# Designing a nanobody against a bacterial cupin domain

The target is the C-terminal cupin domain of a bacterial type II phosphomannose isomerase.

Target sequence: MVHDQRVENEHDERPWGSYTVLDDAPDHKVKRIEVLPGKRLSYQRHARRAEHWFVVSGTAEVTLDGDVVVLRPGEAIDIAQGAAHRVANPGEALLVFVEVQHGEYFGEDDIERLDDDYGRA

Starting nanobody: QVQLVESGGGLVQAGGSLRLSCAASGYISSIWRIGWFRQAPGKEREGVAAMSAVSGITLYADSVKGRFTISRDKGKNTVYLQMDSLKPEDTATYYCAAEDRYGADNDYDHWGQGTQVTVSS

Predicted structure:
């Protein structure tokens, strides 16, 4: 058995929660994402990938191109390449979802933050 | 351009009840979350209860669970905090606050002027 097949997954702690990279390959990247009660991620888009989100536990409020969808455990949503999206955890339980990235490129520098002018003042 | 006005504060004996109201006006369609904070003399402001404007899902501080209930009217312009089984330690200025849907930093963007609640022993 090759020991490097048991490499610990990349994990990153953030003020809103955390993520763990479960698989990282040339044609996809899979993350388990945890969002703390009452927290949300930035409103963003990606030029070079699409994503599929599957809710494991908790409740997700997903903003997708301005429309809001509420997802419960077992429900899923596709995030098209270029689509503006944000996930929020409105409740008291930890939100856990799995994100599958697919497309040409999965680097963190493909994040376009869209936090201006929406709903402010 | 969201205005929040609290009312319903006052003096009540321990074990009693009060209902606070927060009247919201202006561009309220921009609001993701509305909630109640309180600040006692010499203490930091703390969150009490919050409700998603999108889903109606609520969250509460541990110190008030089972005693306080956040709700809103059918018109979605008034949010209430029903406070039951009040204790002297609930004495504080209570603030209504709202967080915008597209804000960048998970901070509450709009604040009322506050209403005083005093619970006598």
């Amino acid at each position: 058995m090759v020991h490097d097949q048991r490499v610990e997954n990349e994990h990153d702690e953030r003020p809103w929660g955390s993520y763990t990279v479960l698989d990282d390959a040339p044609d996809h990247k899979v993350k388990r994402i945890e969002v703390l009660p009452g927290k949300r991620l930035s409103y963003q888009r990606h030029a070079r990938r699409a994503e599929h989100w599957f809710v494991v536990s908790g409740t997700a409020e997903v903003t997708l191109d301005g429309d809001v969808v509420v997802l419960r455990p077992g429900e899923a949503i596709d995030i098209a390449q270029g689509a503006a999206h944000r996930v929020a955890n409105p409740g008291e339980a930890l939100l856990v979802f799995v994100e599958v990235q697919h497309g040409e490129y999965f680097g963190e520098d493909d994040i376009e933050r869209l936090d201006d002018d929406y709903g402010r003042a | 351009q969201v205005q929040l006005v609290e009312s319903g504060g006052g003096l009540v004996q321990a074990g009693g009840s009060l209902r606070l109201s927060c009247a919201a006006s202006g561009y309220i369609s921009s609001i993701w979350r509305i909630g109640w904070f309180r600040q006692a003399p010499g203490k930091e402001r703390e969150g009490v209860a919050a409700m998603s404007a999108v889903s109606g899902i609520t969250l509460y501080a541990d110190s008030v669970k089972g005693r306080f209930t956040i709700s809103r009217d059918k018109g979605k312009n008034t949010v209430y905090l029903q406070m039951d089984s009040l204790k002297p330690e609930d004495t504080a200025t209570y603030y209504c606050a709202a967080e915008d849907r597209y804000g960048a930093d998970n901070d509450y963007d709009h604040w009322g002027q506050g209403t005083q609640v005093t619970v006598s022993s």

The site spans target strands bearing E61, V68 and R86, and loops bearing R40, Y43, P90, E92 and Y118. Numbering is sequential along each chain, not an antibody scheme.

All structures and effects come from comparing computed models, not from measurement. Each variant mutates the parent, the best nanobody so far.

## 1. L59F

How does L59F, an aromatic substitution in CDR2, fare?

Result: Predicted binding is reduced. L59 rests against target E92, and the variant cannot be placed reliably. A rigid ring may fit this loop less well.

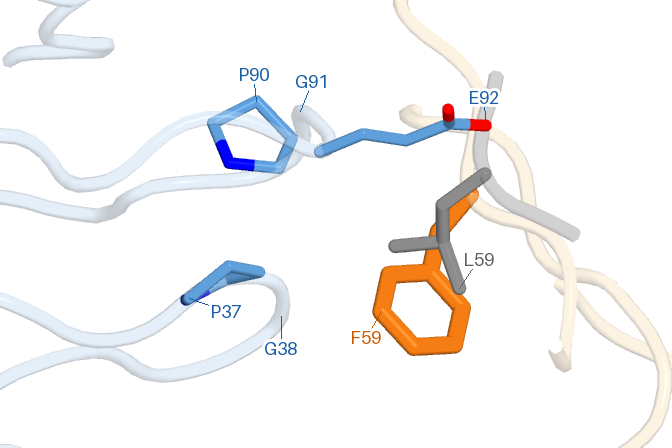
L59F near target P90, G91 and E92, with the old side chain gray, the new orange and target residues blue. Throughout, dashed lines are the polar contacts of just the one model drawn; the text follows the consensus of the predictions, so the two can differ.

## 2. N106Y

What does N106Y do in CDR3?

Result: It is predicted to be severely damaging. N106 hydrogen-bonds to the backbone of target R40, which tyrosine may be too long to do. The variant's pose is uncertain.

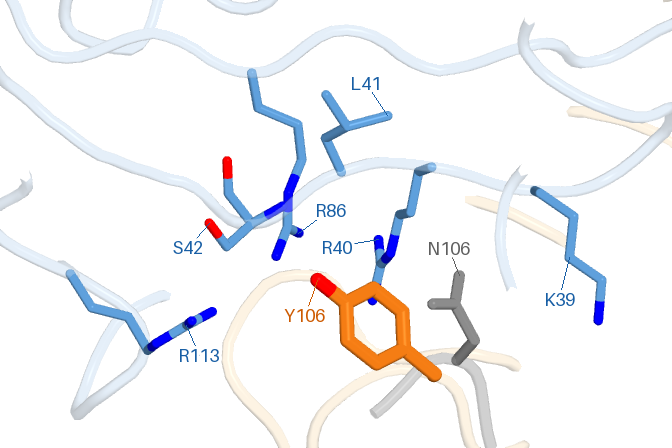
N106Y overlaid on the parent's pose, near target K39, R40 and R86.

## 3. R33Y/G103I

What follows from R33Y/G103I, spanning CDR1 and CDR3?

Result: Predicted binding falls sharply, leaving no dependable pose. R33 hydrogen-bonds to the backbone of target G38, while the G103 backbone bonds to target R40 and R86. Either mutation could disturb this network.

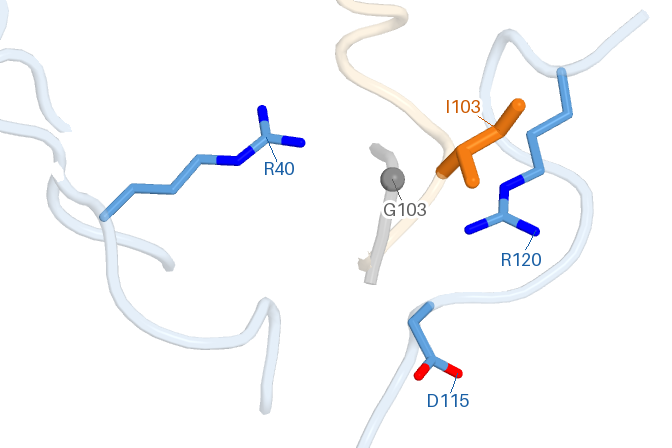
G103I overlaid on the parent's pose, near target R40, D115 and R120.

## 4. L59I/G103P

How does the interface respond to L59I/G103P, in CDR2 and CDR3?

Result: Predicted binding is reduced, and the placement is unclear. Isoleucine reshapes the side chain touching target E92. Proline removes a backbone NH and stiffens the loop beside target R40 and R86. Neither effect is isolated.

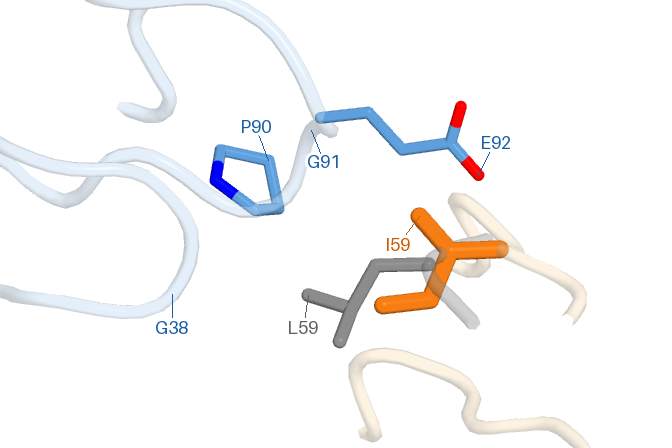
L59I near target G38, P90 and E92.

## 5. S55V

What happens with S55V in CDR2?

Result: The mutation is predicted to be damaging, and no trustworthy pose emerges. S55 hydrogen-bonds to target E61. Valine has no hydroxyl to offer that carboxylate, a likely cause.

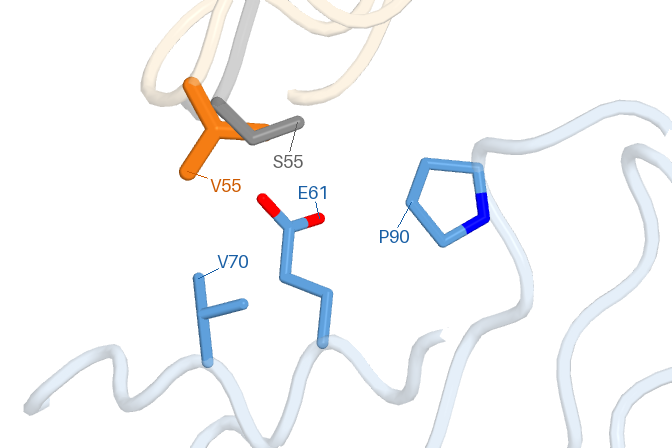
S55V near target E61, V70 and P90.

## 6. W32Y/V54I

What comes of W32Y/V54I, conservative mutations in CDR1 and CDR2?

Result: The pair is predicted to be tolerated, with binding essentially unchanged, so the parent stays. Y32 keeps tryptophan's hydrogen bond to target E61 and contact with A88, but leans on E61 instead of R40. I54 retains target V68 and loses E61. Elsewhere, binder Y102 gains contact with target G66, while binder R33 loses its packing against G38.

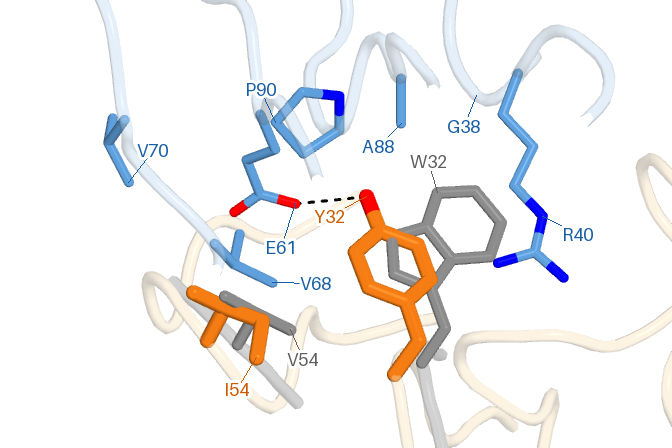
W32Y/V54I near target R40, E61, V68 and A88.

## 7. Y102I/A104Y/D109E

How does Y102I/A104Y/D109E, entirely within CDR3, compare?

Result: Predicted binding is improved, making this the new parent. I102 preserves tyrosine's contacts with target Y43 and Y118. Where A104 only grazes the target, Y104 lies against D115 and D116, hydrogen-bonds to D116, and bonds to R40 through its backbone. Position 109 makes no lasting contact either way.

Binder R101 also gains contact with target V68, and binder D105 forms a salt bridge with R86. The broader interface may explain the gain, but no single mutation can be credited.

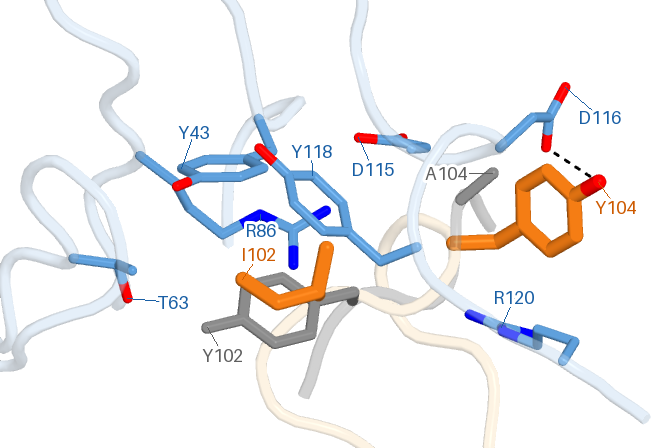
Y102I/A104Y near target Y43, D115, D116 and Y118.

## 8. W32Y

What does W32Y do alone in this parent's CDR1?

Result: It is predicted to be advantageous and is carried forward. Tyrosine again keeps the hydrogen bond to target E61 and contact with A88, trading packing against R40 for E61. The smaller ring may fit better. Variant 6 differs at position 54 and in CDR3, so either could explain the contrast.

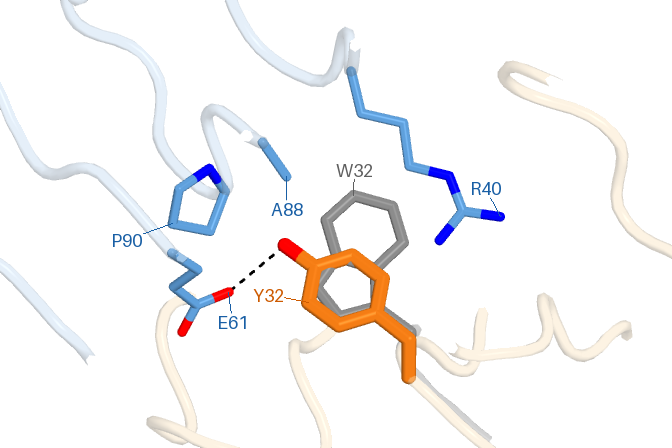
W32Y near target R40, E61 and A88.

## 9. S55A

What is the effect of S55A in CDR2?

Result: Predicted binding is greatly reduced, with no reliable pose. Alanine removes only the hydroxyl, so crowding is unlikely. As with valine, losing the hydrogen bond to target E61 is the probable cause.

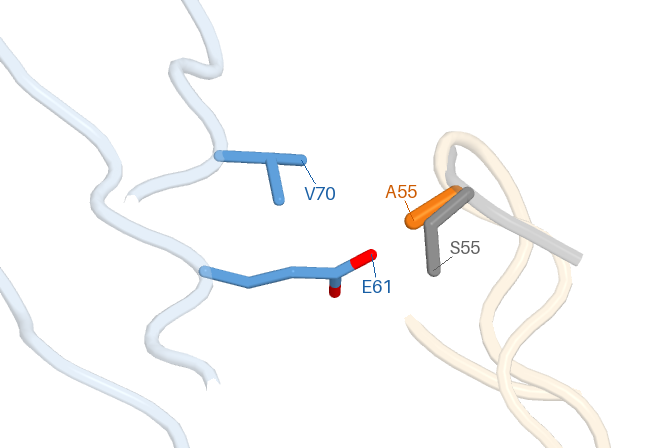
S55A near target E61 and V70.

## 10. S55V/I102Y

What about S55V/I102Y, which restores the original CDR3 tyrosine?

Result: The pair is predicted to be highly damaging, and its pose is unresolved. Both isoleucine and tyrosine contact target Y43 and Y118 in earlier models. The missing hydroxyl beside E61 is therefore the likelier problem, though the reversion may contribute.

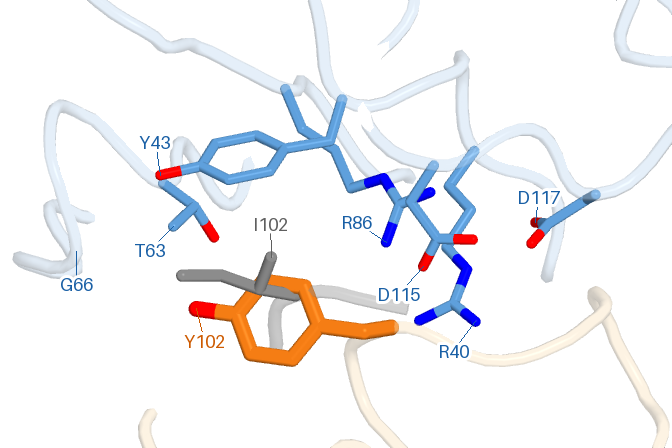
I102Y near target Y43, G66 and R86.

## 11. E99W

How does E99W fare in CDR3?

Result: Predicted binding drops steeply, and the model finds no convincing placement. E99 lies against target R40 and forms a salt bridge with it. Tryptophan removes the complementary charge and adds bulk, and either could matter.

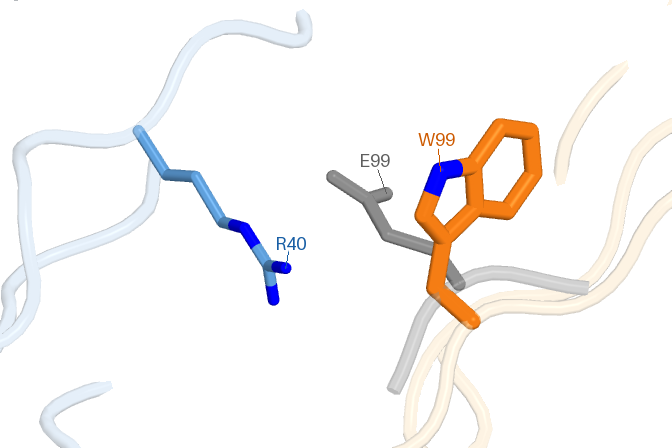
E99W overlaid on the parent's pose, near target R40.

## 12. S55R/L59R/R101W

What follows from S55R/L59R/R101W, across CDR2 and CDR3?

Result: Predicted binding is strongly reduced, with an uncertain pose. The replaced residues contact target E61, E92 and V68, respectively. Arginines might seem suited to the glutamates, but may be too long here. The causes cannot be separated.

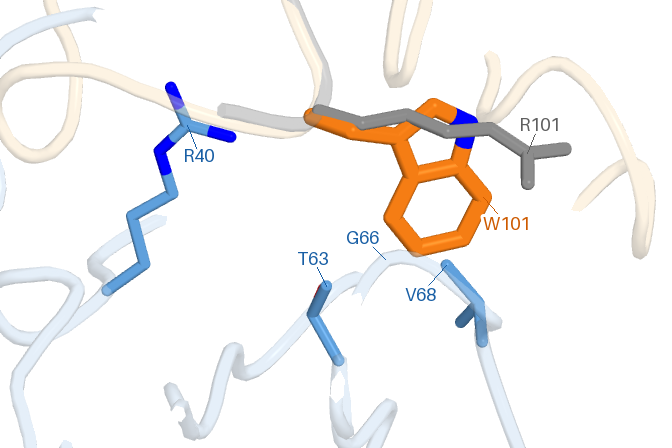
R101W overlaid on the parent's pose, near target R40, G66 and V68.

## 13. S55N/R101V/I102M

What does S55N/R101V/I102M do to the same loops?

Result: It is predicted to be very damaging, leaving the placement in doubt. Asparagine can donate hydrogen bonds, but perhaps not with serine's geometry at target E61. The CDR3 mutations alter side chains meeting target V68, Y43 and Y118, so they may also be responsible.

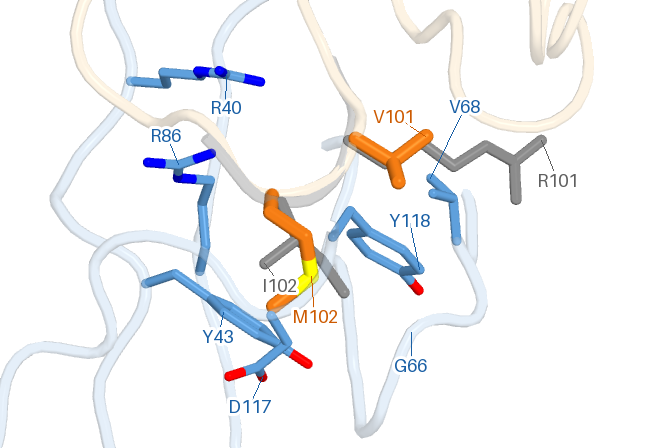
R101V/I102M overlaid on the parent's pose, near target Y43, V68 and Y118.

## 14. T58P/R101L

How does T58P/R101L, in CDR2 and CDR3, compare?

Result: Predicted binding is improved, and this becomes the parent. P58, like threonine, only brushes target P90 to E92. L101 keeps arginine's contact with target V68 and backbone bond to R86, adding another to R40. Binder V54 gains contact with E61, while binder D105 meets K39 and forms a salt bridge with R40.

Leucine plausibly suits nonpolar V68 and removes positive charge near the target's arginines. Proline may also help by stiffening CDR2, so the credit is undetermined.

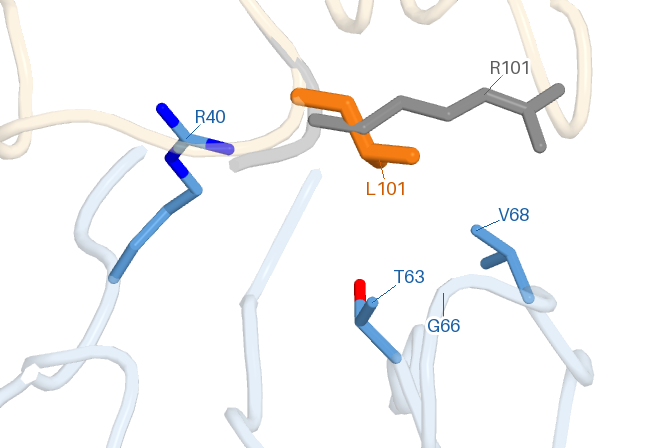
R101L near target R40, G66 and V68.

## 15. L101G

What happens with L101G in CDR3?

Result: Predicted binding is greatly reduced, with no settled pose. Glycine lacks a side chain to meet target V68, and its flexibility may loosen the backbone bonds to R40 and R86.

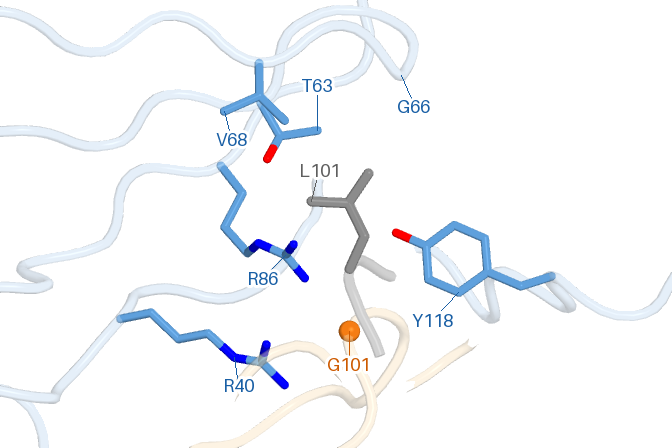
L101G near target R40, V68 and R86.

## What the predictions favor

The best design is variant 14, carrying W32Y/T58P/R101L/Y102I/A104Y/D109E. Its predicted binding is much improved over the start, and its interface is modelled with moderate confidence.

Final nanobody: QVQLVESGGGLVQAGGSLRLSCAASGYISSIYRIGWFRQAPGKEREGVAAMSAVSGIPLYADSVKGRFTISRDKGKNTVYLQMDSLKPEDTATYYCAAEDLIGYDNDYEHWGQGTQVTVSS

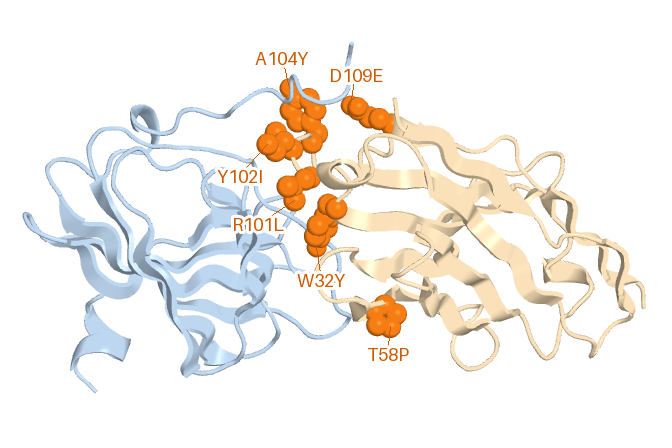
The final complex, with the target pale blue, the nanobody pale orange and mutated side chains as orange spheres.

The predictions favor hydrogen-bond donors around target E61, supplied by binder Y32, S52 and S55. Target R40 pairs with acidic binder E99 and D105, while the CDR3 backbone bonds to R40 and R86. Nonpolar binder side chains fill out the interface: V54 and L101 against V68, I57 against P90, and I102 against Y43 and Y118. Target E92 meets binder L59, the Y60 backbone and positively charged K65.

The predictions argue against replacing S55, since every variant doing so fares worse, and against stripping the side chain from position 101. They also disfavor the aromatic substitutions tried at 59, 99 and 106. Glycine at 103 remains the cautious choice, although its replacements are tested only alongside other mutations.